The target is a bacterial cytotoxic translational repressor of a toxin-antitoxin stability system.

Target sequence: MKPISYTRAAIKALQRMPANTSARIVGKIEAYAADPASQANNVKALKGRDGIRLRVGDWRVIMEDGVVLAVLEIGPRGGVYE

Starting nanobody, numbered sequentially along the chain: EVQLVESGGGLVQPGRSLTLSCAASGFTFSPYDMTWYRQAPGKQRELVAFIGGGTTYYADSVKGRFTISRDNAKNSIYLQMNSLRPEDTALYYCAADKWSDLIVIGKADYWGQGTQVTVSS

Predicted complex (target, then binder):
């Protein structure tokens, strides 16, 4: 499984969420880190920048998939992540 | 010599409480992020609680039951564990990683030896 890193902004976003929501998001990030193909229907390449967007229900996760999977931002649908 | 020394583990009944301590020495403590990890037999090591840079974070399995705290004057962190369950049984480690913009799970500059917590009837 690829190592995962989080920005402090992503950590703060997870902490502010209900426990069941943050658990689902973390679970999907970990599933992607273990097998990106398992999340193919939930992933799109970002337009105009490096990285990917992972969809988890009403939430979007901005990541860079390098040697380490870097989780950069987590935010609700309808924010800057659309 | 850098040391992280955990203490406070033991055998307790379900529903009871324990406080773990981690005392640091041999490095400048205040700029470090501090994390409690745990590992049960046959399982991967998992993050339990994090404190650093004005942020705390808890694994969902322990939210509302565990509290991490920090005392820079004593070069120590603590984990207050309430409402303990059999599934909390594990070897608990503290870890120190110098502050950075990215927090890599499972990576740290320094690791403690661990203190055993066993929750059993």
């Amino acid at each position: 499984m690829k190592p995962i890193s989080y920005t402090r902004a992503a950590i703060k976003a997870l902490q502010r969420m209900p426990a069941n929501t943050s658990a689902r998001i973390v679970g999907k990030i970990e599933a992607y880190a273990a097998d990106p193909a398992s999340q193919a229907n939930n992933v799109k390449a970002l337009k105009g920048r490096d990285g990917i967007r992972l969809r988890v229900g009403d939430w979007r996760v901005i990541m860079e998939d390098g040697v380490v999977l870097a989780v950069l931002e987590i935010g609700p649908r309808g924010g800057v992540y659309e | 010599e850098v040391q992280l020394v955990e203490s406070g583990g033991g055998l307790v009944q379900p529903g009871r409480s324990l406080t773990l301590s981690c005392a640091a020495s041999g490095f400048t403590f205040s700029p470090y992020d501090m994390t409690w990890y745990r590992q049960a037999p046959g399982k991967q090591r998992e993050l339990v609680a994090f404190i650093g840079g004005g942020t705390t974070y808890y694994a969902d399995s322990v939210k509302g039951r565990f509290t991490i705290s920090r005392d820079n004057a004593k070069n120590s962190i603590y984990l207050q564990m309430n409402s303990l369950r059999p599934e909390d049984t594990a070897l608990y480690y503290c870890a120190a990683d110098k502050w950075s913009d990215l927090i890599v799970i499972g990576k740290a500059d320094y690791w403690g030896q661990g203190t055993q917590v066993t929750v059993s009837s």

Every structure and binding outcome here is a prediction from a modelled interface, not a measurement.

Problem: In the first round, the binder's Tyr58, in CDR2, only grazes the target's Gln15. Does Y58K reduce binding to the target?

Solution: No, predicted binding holds. Lys58 makes a backbone hydrogen bond to Gln15, and its binder neighbour Tyr57 now rests against that glutamine too. The added contacts bring no clear benefit, so the starting design remains the running best.

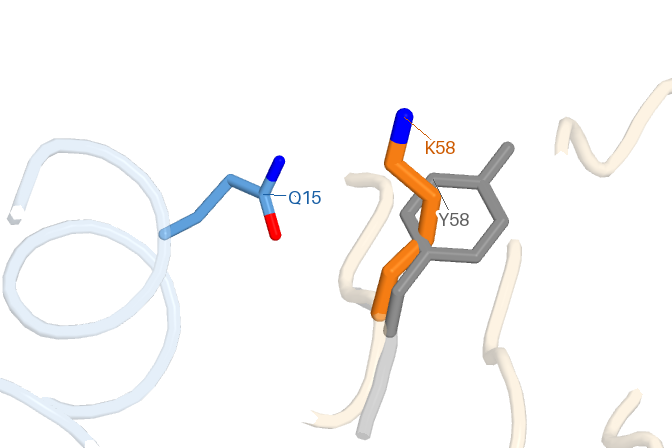
Y58K beside the target's Gln15, with the old side chain in gray, the new one in orange and the target in blue. Dashes in these pictures mark polar contacts in a single prediction; a bond that most other predictions lack is treated as absent in the text.

Problem: The binder's Tyr57 in CDR2 lies against the target's Ile11 and Leu14, while Trp99 in CDR3 leans on the target's Arg8. What's the verdict on Y57K/W99Q?

Solution: Unfavourable, with much weaker predicted binding. The variant has no reliable bound pose. Replacing an aromatic ring with a charge beside two hydrophobic helix residues is a plausible cause, but the two substitutions can't be judged separately.

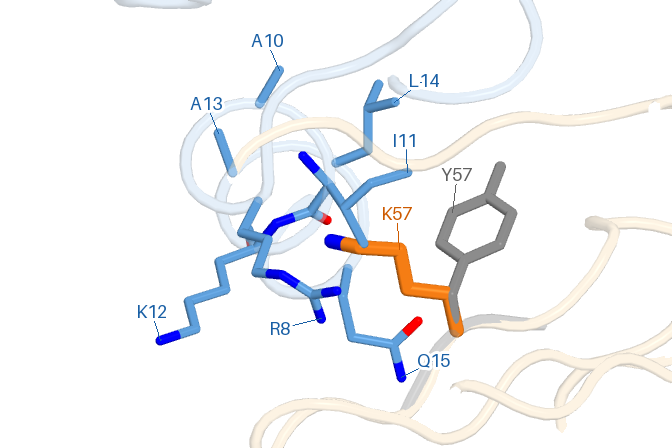
Y57K, laid onto the earlier design's pose, near the target's Ile11, Leu14 and Gln15.

Problem: Ile103 in the binder's CDR3 pairs backbone to backbone with the target's Tyr6 and packs against its Arg8. What would you expect from I103N?

Solution: Expect far weaker binding. The nanobody can no longer be placed with confidence. Asparagine could offer the same backbone hydrogen bond, so the loss probably comes from the side chain: isoleucine is hydrophobic and favours the extended shape needed to pair with a target strand.

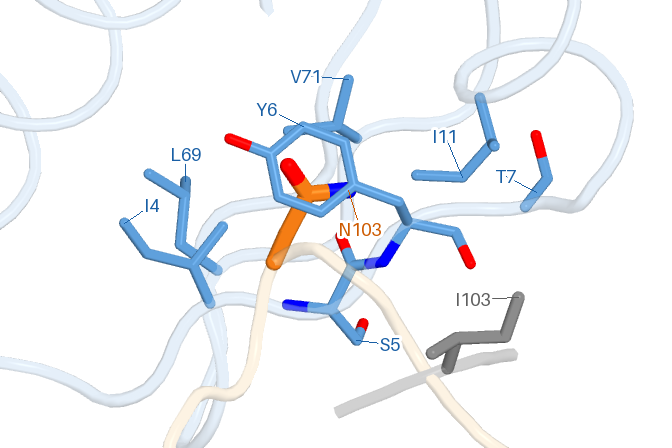
I103N, overlaid on the earlier pose, with target residues including Tyr6, Thr7 and Ile11.

Problem: This round changes only the binder's Trp99, whose ring rests on the target's Arg8. Would W99I hurt how this binder sticks?

Solution: No, it's predicted to help, and W99I joins the running best. Ile99 hardly reaches Arg8, so the contacts don't explain the gain. Perhaps the smaller side chain lets CDR3 settle more comfortably.

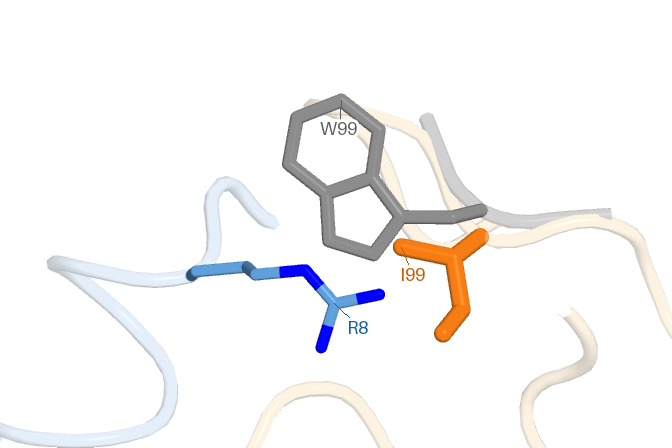
W99I next to the target's Arg8.

Problem: Next along CDR3, the binder's Ser100 makes a backbone hydrogen bond to the target's Arg8. How does S100P change affinity?

Solution: It's predicted to lower it sharply. No convincing complex emerges. Proline restricts the backbone and has no amide hydrogen, so it may keep the loop from taking the shape that meets Arg8.

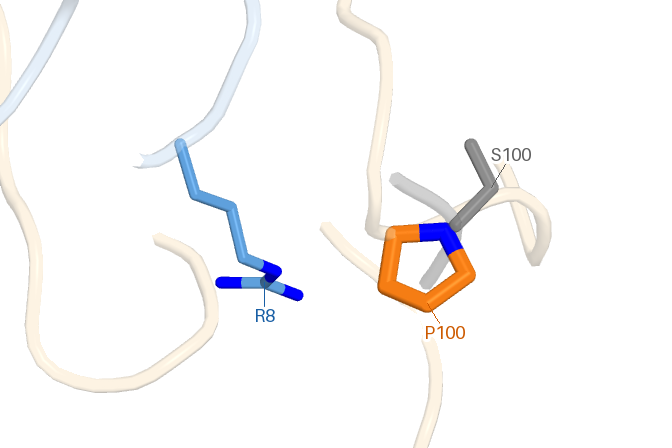
S100P and the target's Arg8.

Problem: In the binder's CDR2, Gly53 brushes the target's Arg8, and Thr55 sits against the target's Lys12. Does G53Y/T55D reduce binding?

Solution: Yes, predicted binding falls a long way. The pose becomes uncertain. An aspartate near a lysine looks attractive on paper, but it costs threonine's branched shape, and the tyrosine adds a large ring where there was no side chain. Either could be responsible.

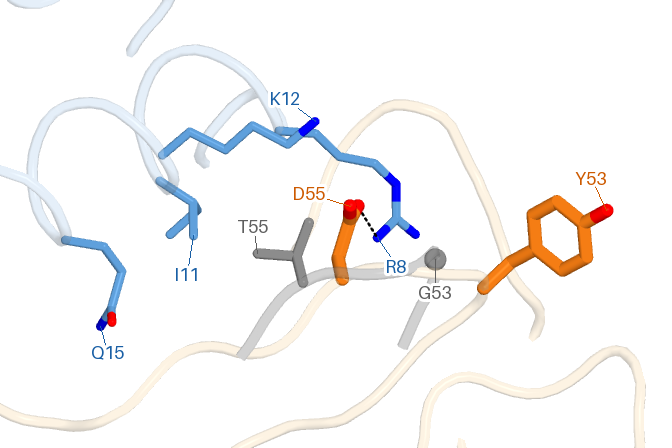
G53Y/T55D with the target's Arg8, Ile11, Lys12 and Gln15.

Problem: The binder's Gly53, at the edge of the target's Arg8, now changes alone. What's the verdict on G53D?

Solution: Unfavourable, with far weaker binding predicted. There is no trustworthy pose, despite the chance of pairing opposite charges. This bend of CDR2 may need glycine's small size or backbone freedom more than another partner for Arg8.

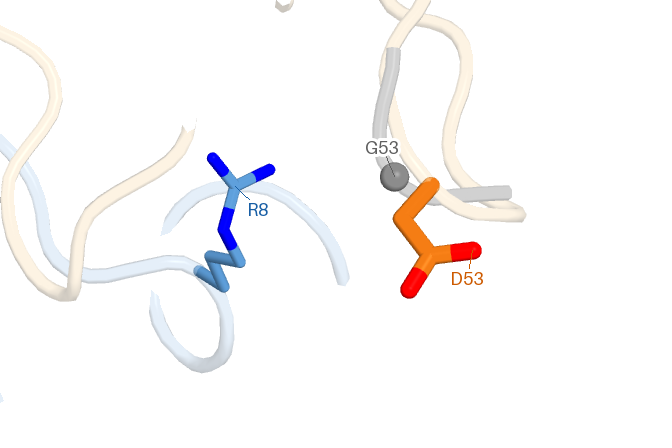
G53D beside the target's Arg8.

Problem: The binder's Phe50, at the start of CDR2, makes only glancing contact with the target's Arg8. What would you expect if F50W were applied?

Solution: Expect much weaker binding. The model finds no dependable way to seat the variant. Tryptophan keeps the aromatic character, but its larger double ring may not fit against the target's helix.

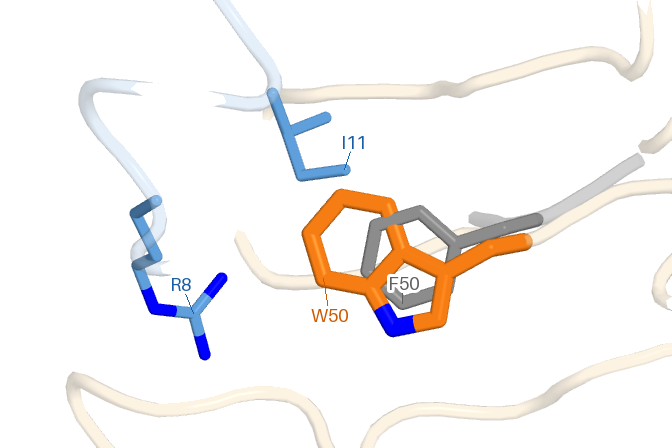
F50W with the target's Arg8 and Ile11.

Problem: The binder's Thr55 rests on the target's Lys12, and serine is just one methyl group smaller. Would T55S hurt binding?

Solution: Yes, it's predicted to hurt badly. The bound arrangement is no longer well defined. Since serine keeps the hydroxyl, the methyl group probably matters, either for packing or for holding CDR2 in shape.

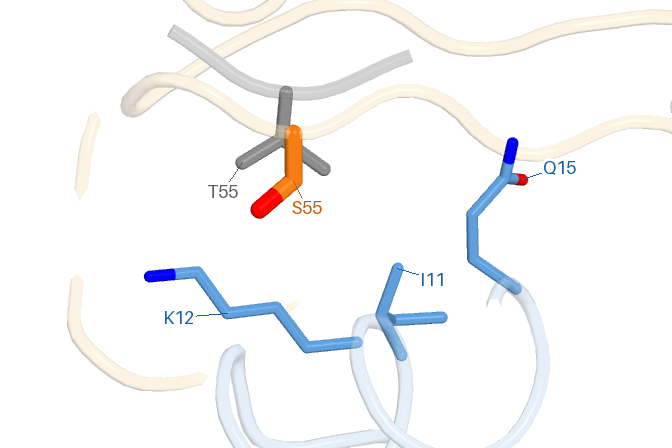
T55S near the target's Ile11, Lys12 and Gln15.

Problem: Two binder residues hold the target's Arg8 in different ways, Asp33 in CDR1 by a salt bridge and Ser100 by a backbone hydrogen bond. How does D33E/S100W change affinity?

Solution: It lowers predicted affinity greatly. No pose is firm enough to read contacts from. Glutamate keeps the charge but carries it farther out, and tryptophan adds bulk near the same arginine. Either might upset a close fit, and this round can't tell them apart.

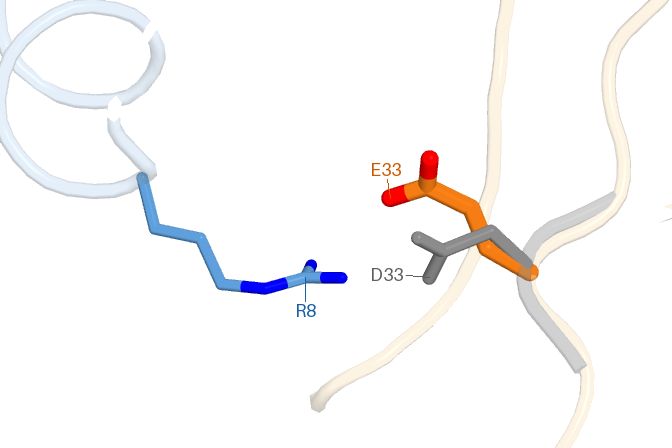
D33E, placed on the earlier design's pose, with the target's Arg8.

Problem: Leu102 in the binder's CDR3 lies against Thr7 on the target's strand. Does L102I reduce binding?

Solution: No, it increases predicted binding, and the running best now carries W99I/L102I. Ile102 still meets Thr7, while the binder's Phe50 gains packing against the target's Ile11. A side chain branched at its beta carbon favours an extended backbone, which may help CDR3 line up with the strand.

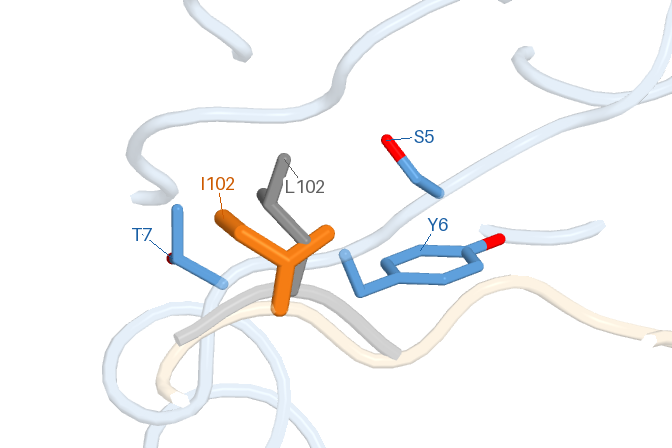
L102I alongside the target's Ser5, Tyr6 and Thr7.

Problem: Farther along CDR3, the binder's Val104 sits against the target's Ser5. What's the verdict on V104T?

Solution: Neutral. Predicted binding is about the same, and the running best keeps its valine. Thr104 also packs against Ser5. The two side chains have nearly the same outline, suggesting that shape counts for more than polarity here.

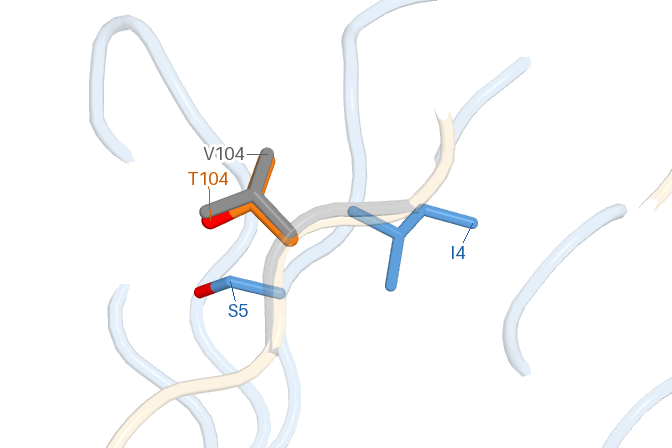
V104T with the target's Ile4 and Ser5.

Problem: The binder's Asp33 forms the salt bridge to the target's Arg8. What would you expect from D33Y?

Solution: Expect a large drop in binding. The variant finds no clear position on the target. Tyrosine removes the negative charge and adds bulk, so a short acidic side chain looks like the better partner for this arginine.

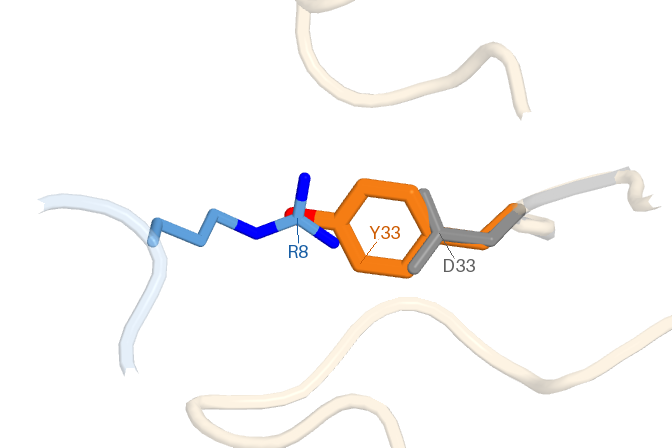
D33Y, superimposed on the earlier pose, beside the target's Arg8.

Problem: The binder's Tyr58 lightly touches the target's Gln15, and the binder's Ile102 rests on the target's Thr7. Would Y58K/I102T hurt how the nanobody sticks?

Solution: No, it's predicted to help, and both substitutions join W99I in the running best. Lys58 makes a backbone hydrogen bond to Gln15, and Thr102 contacts the target's Tyr6 as well as Thr7. The binder's framework Lys63 also gains a hydrogen bond to the backbone of the target's Leu14.

Threonine keeps the beta branch and adds a hydroxyl, which may suit these partly polar neighbours. Y58K alone was neutral, but in a different background, so neither substitution can take sole credit.

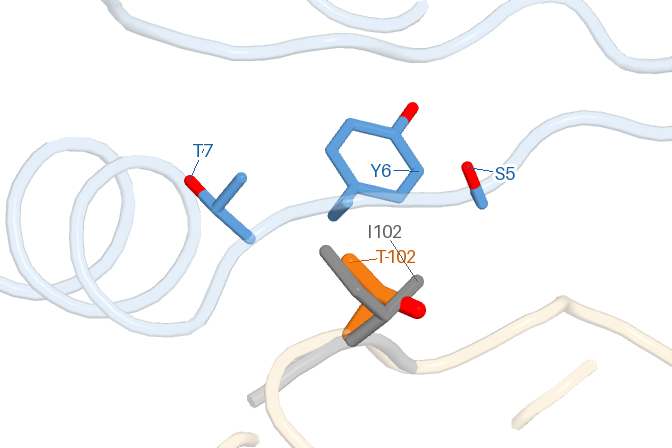
I102T alongside the target's Ser5, Tyr6 and Thr7.

Problem: The binder's Ile103 shares a backbone hydrogen bond with the target's Tyr6 and leans on its Arg8. How does I103Y change affinity?

Solution: It's predicted to lower it steeply. The model can't settle on a pose. With both small, polar asparagine and large, aromatic tyrosine faring poorly, this position seems to need a compact, branched hydrophobe.

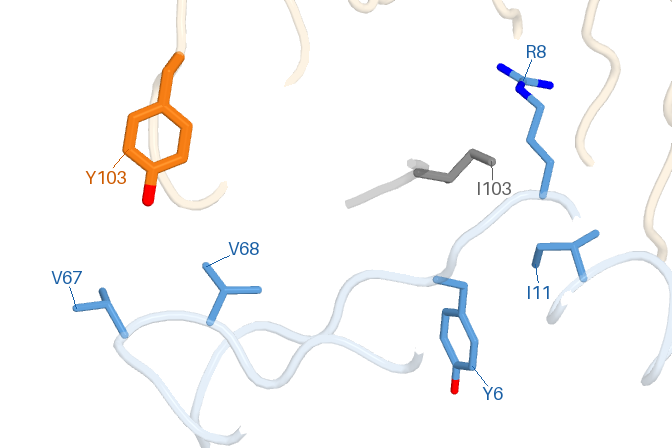
I103Y, laid onto the earlier pose, among target residues including Tyr6, Arg8 and Ile11.

Problem: In the running best, Thr55 skims the target's Arg8, Ile11 and Lys12, while Lys58 has its backbone hydrogen bond to the target's Gln15. Does T55S/K58Y reduce binding?

Solution: Yes, it greatly reduces predicted binding. Ser55 keeps only a faint contact with Arg8, whereas Tyr58 preserves the bond to Gln15. T55S is the likelier culprit, given its earlier result alone, though the return to tyrosine may contribute.

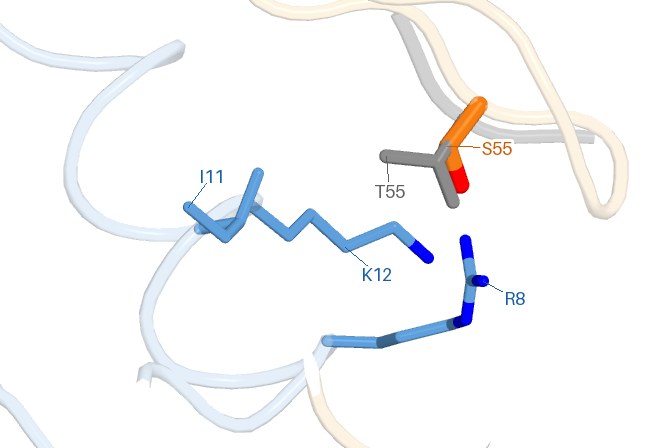
T55S with the target's Arg8, Ile11 and Lys12.

Problem: The binder's Gly53 just reaches the target's Arg8, and its Val104 lies against the target's Ser5. What would you expect from G53S/V104T?

Solution: Expect weaker binding. Both new residues keep the old contacts, and the binder's Asp60 even adds packing against the target's Ala19, so the contacts don't account for the decline. V104T was neutral in an earlier background, which points tentatively to the loss of glycine.

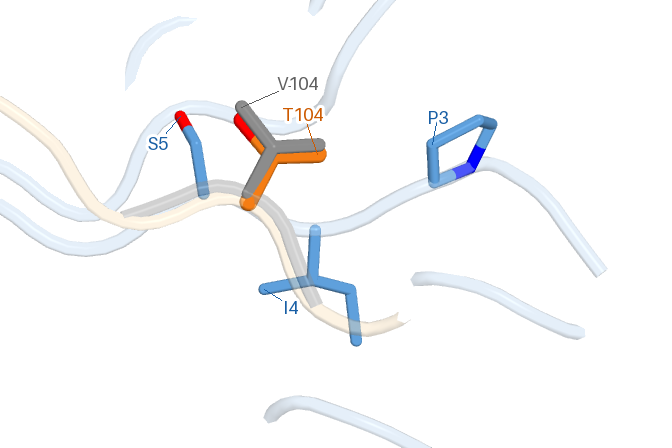
V104T near the target's Pro3, Ile4 and Ser5.

Problem: This round puts a hydrophobic side chain in place of the binder's Gly53, which scarcely meets the target's Arg8. Would G53L hurt binding?

Solution: Yes, it's predicted to hurt a great deal. Leu53 does pack against Arg8, but the binder's Gly52 and Asp101 both lose their backbone hydrogen bonds to that arginine. A side chain here probably disturbs the fit around Arg8, which would agree with the poorer predictions for every variant that replaces this glycine.

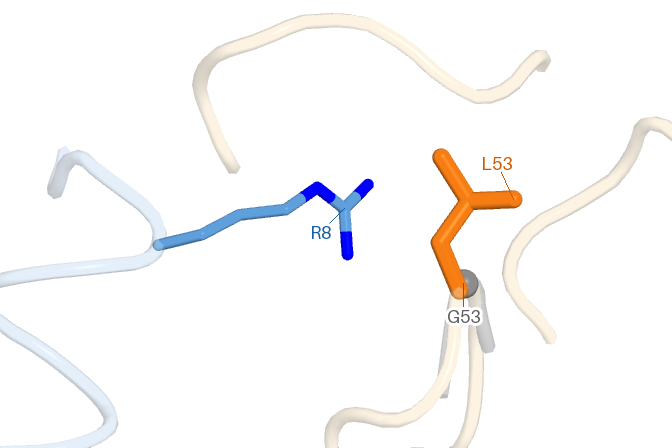
G53L beside the target's Arg8.

The best design in the series carries Y58K/W99I/L102T relative to the start. Its predicted binding is far better than the starting nanobody's, and its interface is modelled with confidence.

Final sequence: EVQLVESGGGLVQPGRSLTLSCAASGFTFSPYDMTWYRQAPGKQRELVAFIGGGTTYKADSVKGRFTISRDNAKNSIYLQMNSLRPEDTALYYCAADKISDTIVIGKADYWGQGTQVTVSS

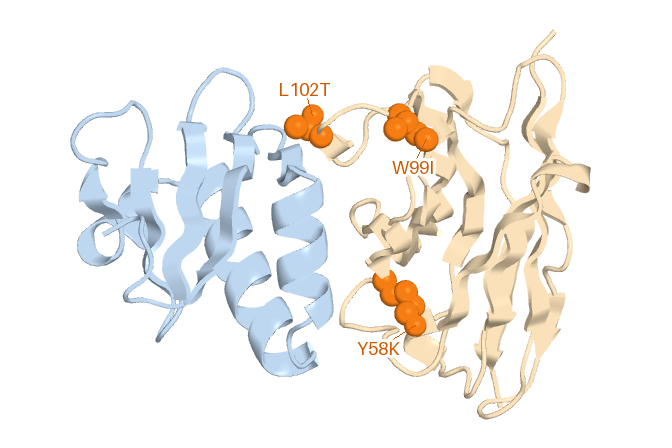
The whole final complex, with the target in pale blue, the binder in pale orange and the side chains that differ from the start as orange spheres.

So what does this target want from a binder? The predictions favour, above all, a precise fit around its Arg8. On the binder, that means a short acid at Asp33 for the salt bridge, backbone hydrogen bonds from Gly52, Ser100 and Asp101, and glycine at position 53. More contact with the arginine isn't automatically better: isoleucine is preferred to tryptophan at binder position 99 despite touching it less.

Along the target's strand, from Ile4 to Thr7, the predictions favour beta-branched residues in CDR3. The binder's Ile103 and Ile105 pair their backbones with the target's Tyr6 and Ile4, respectively. Position 103 does best as isoleucine, while 104 accepts valine or threonine. At 102, isoleucine beats leucine, and threonine does better still when accompanied by Lys58.

On the target's helical surface, the favoured design sets its aromatic Phe50 and Tyr57 against the target's Ile11, keeps threonine at 55, and makes a backbone hydrogen bond from Lys58 to the target's Gln15. The framework contributes too, with Asp60 and Lys63 both hydrogen bonding to the target's Ser22.

In the binder, the predictions argue against replacing Gly53, enlarging Phe50 to tryptophan, trimming Thr55 to serine, trading Asp33 for an aromatic ring, putting proline at 100, or making 103 polar or bulky.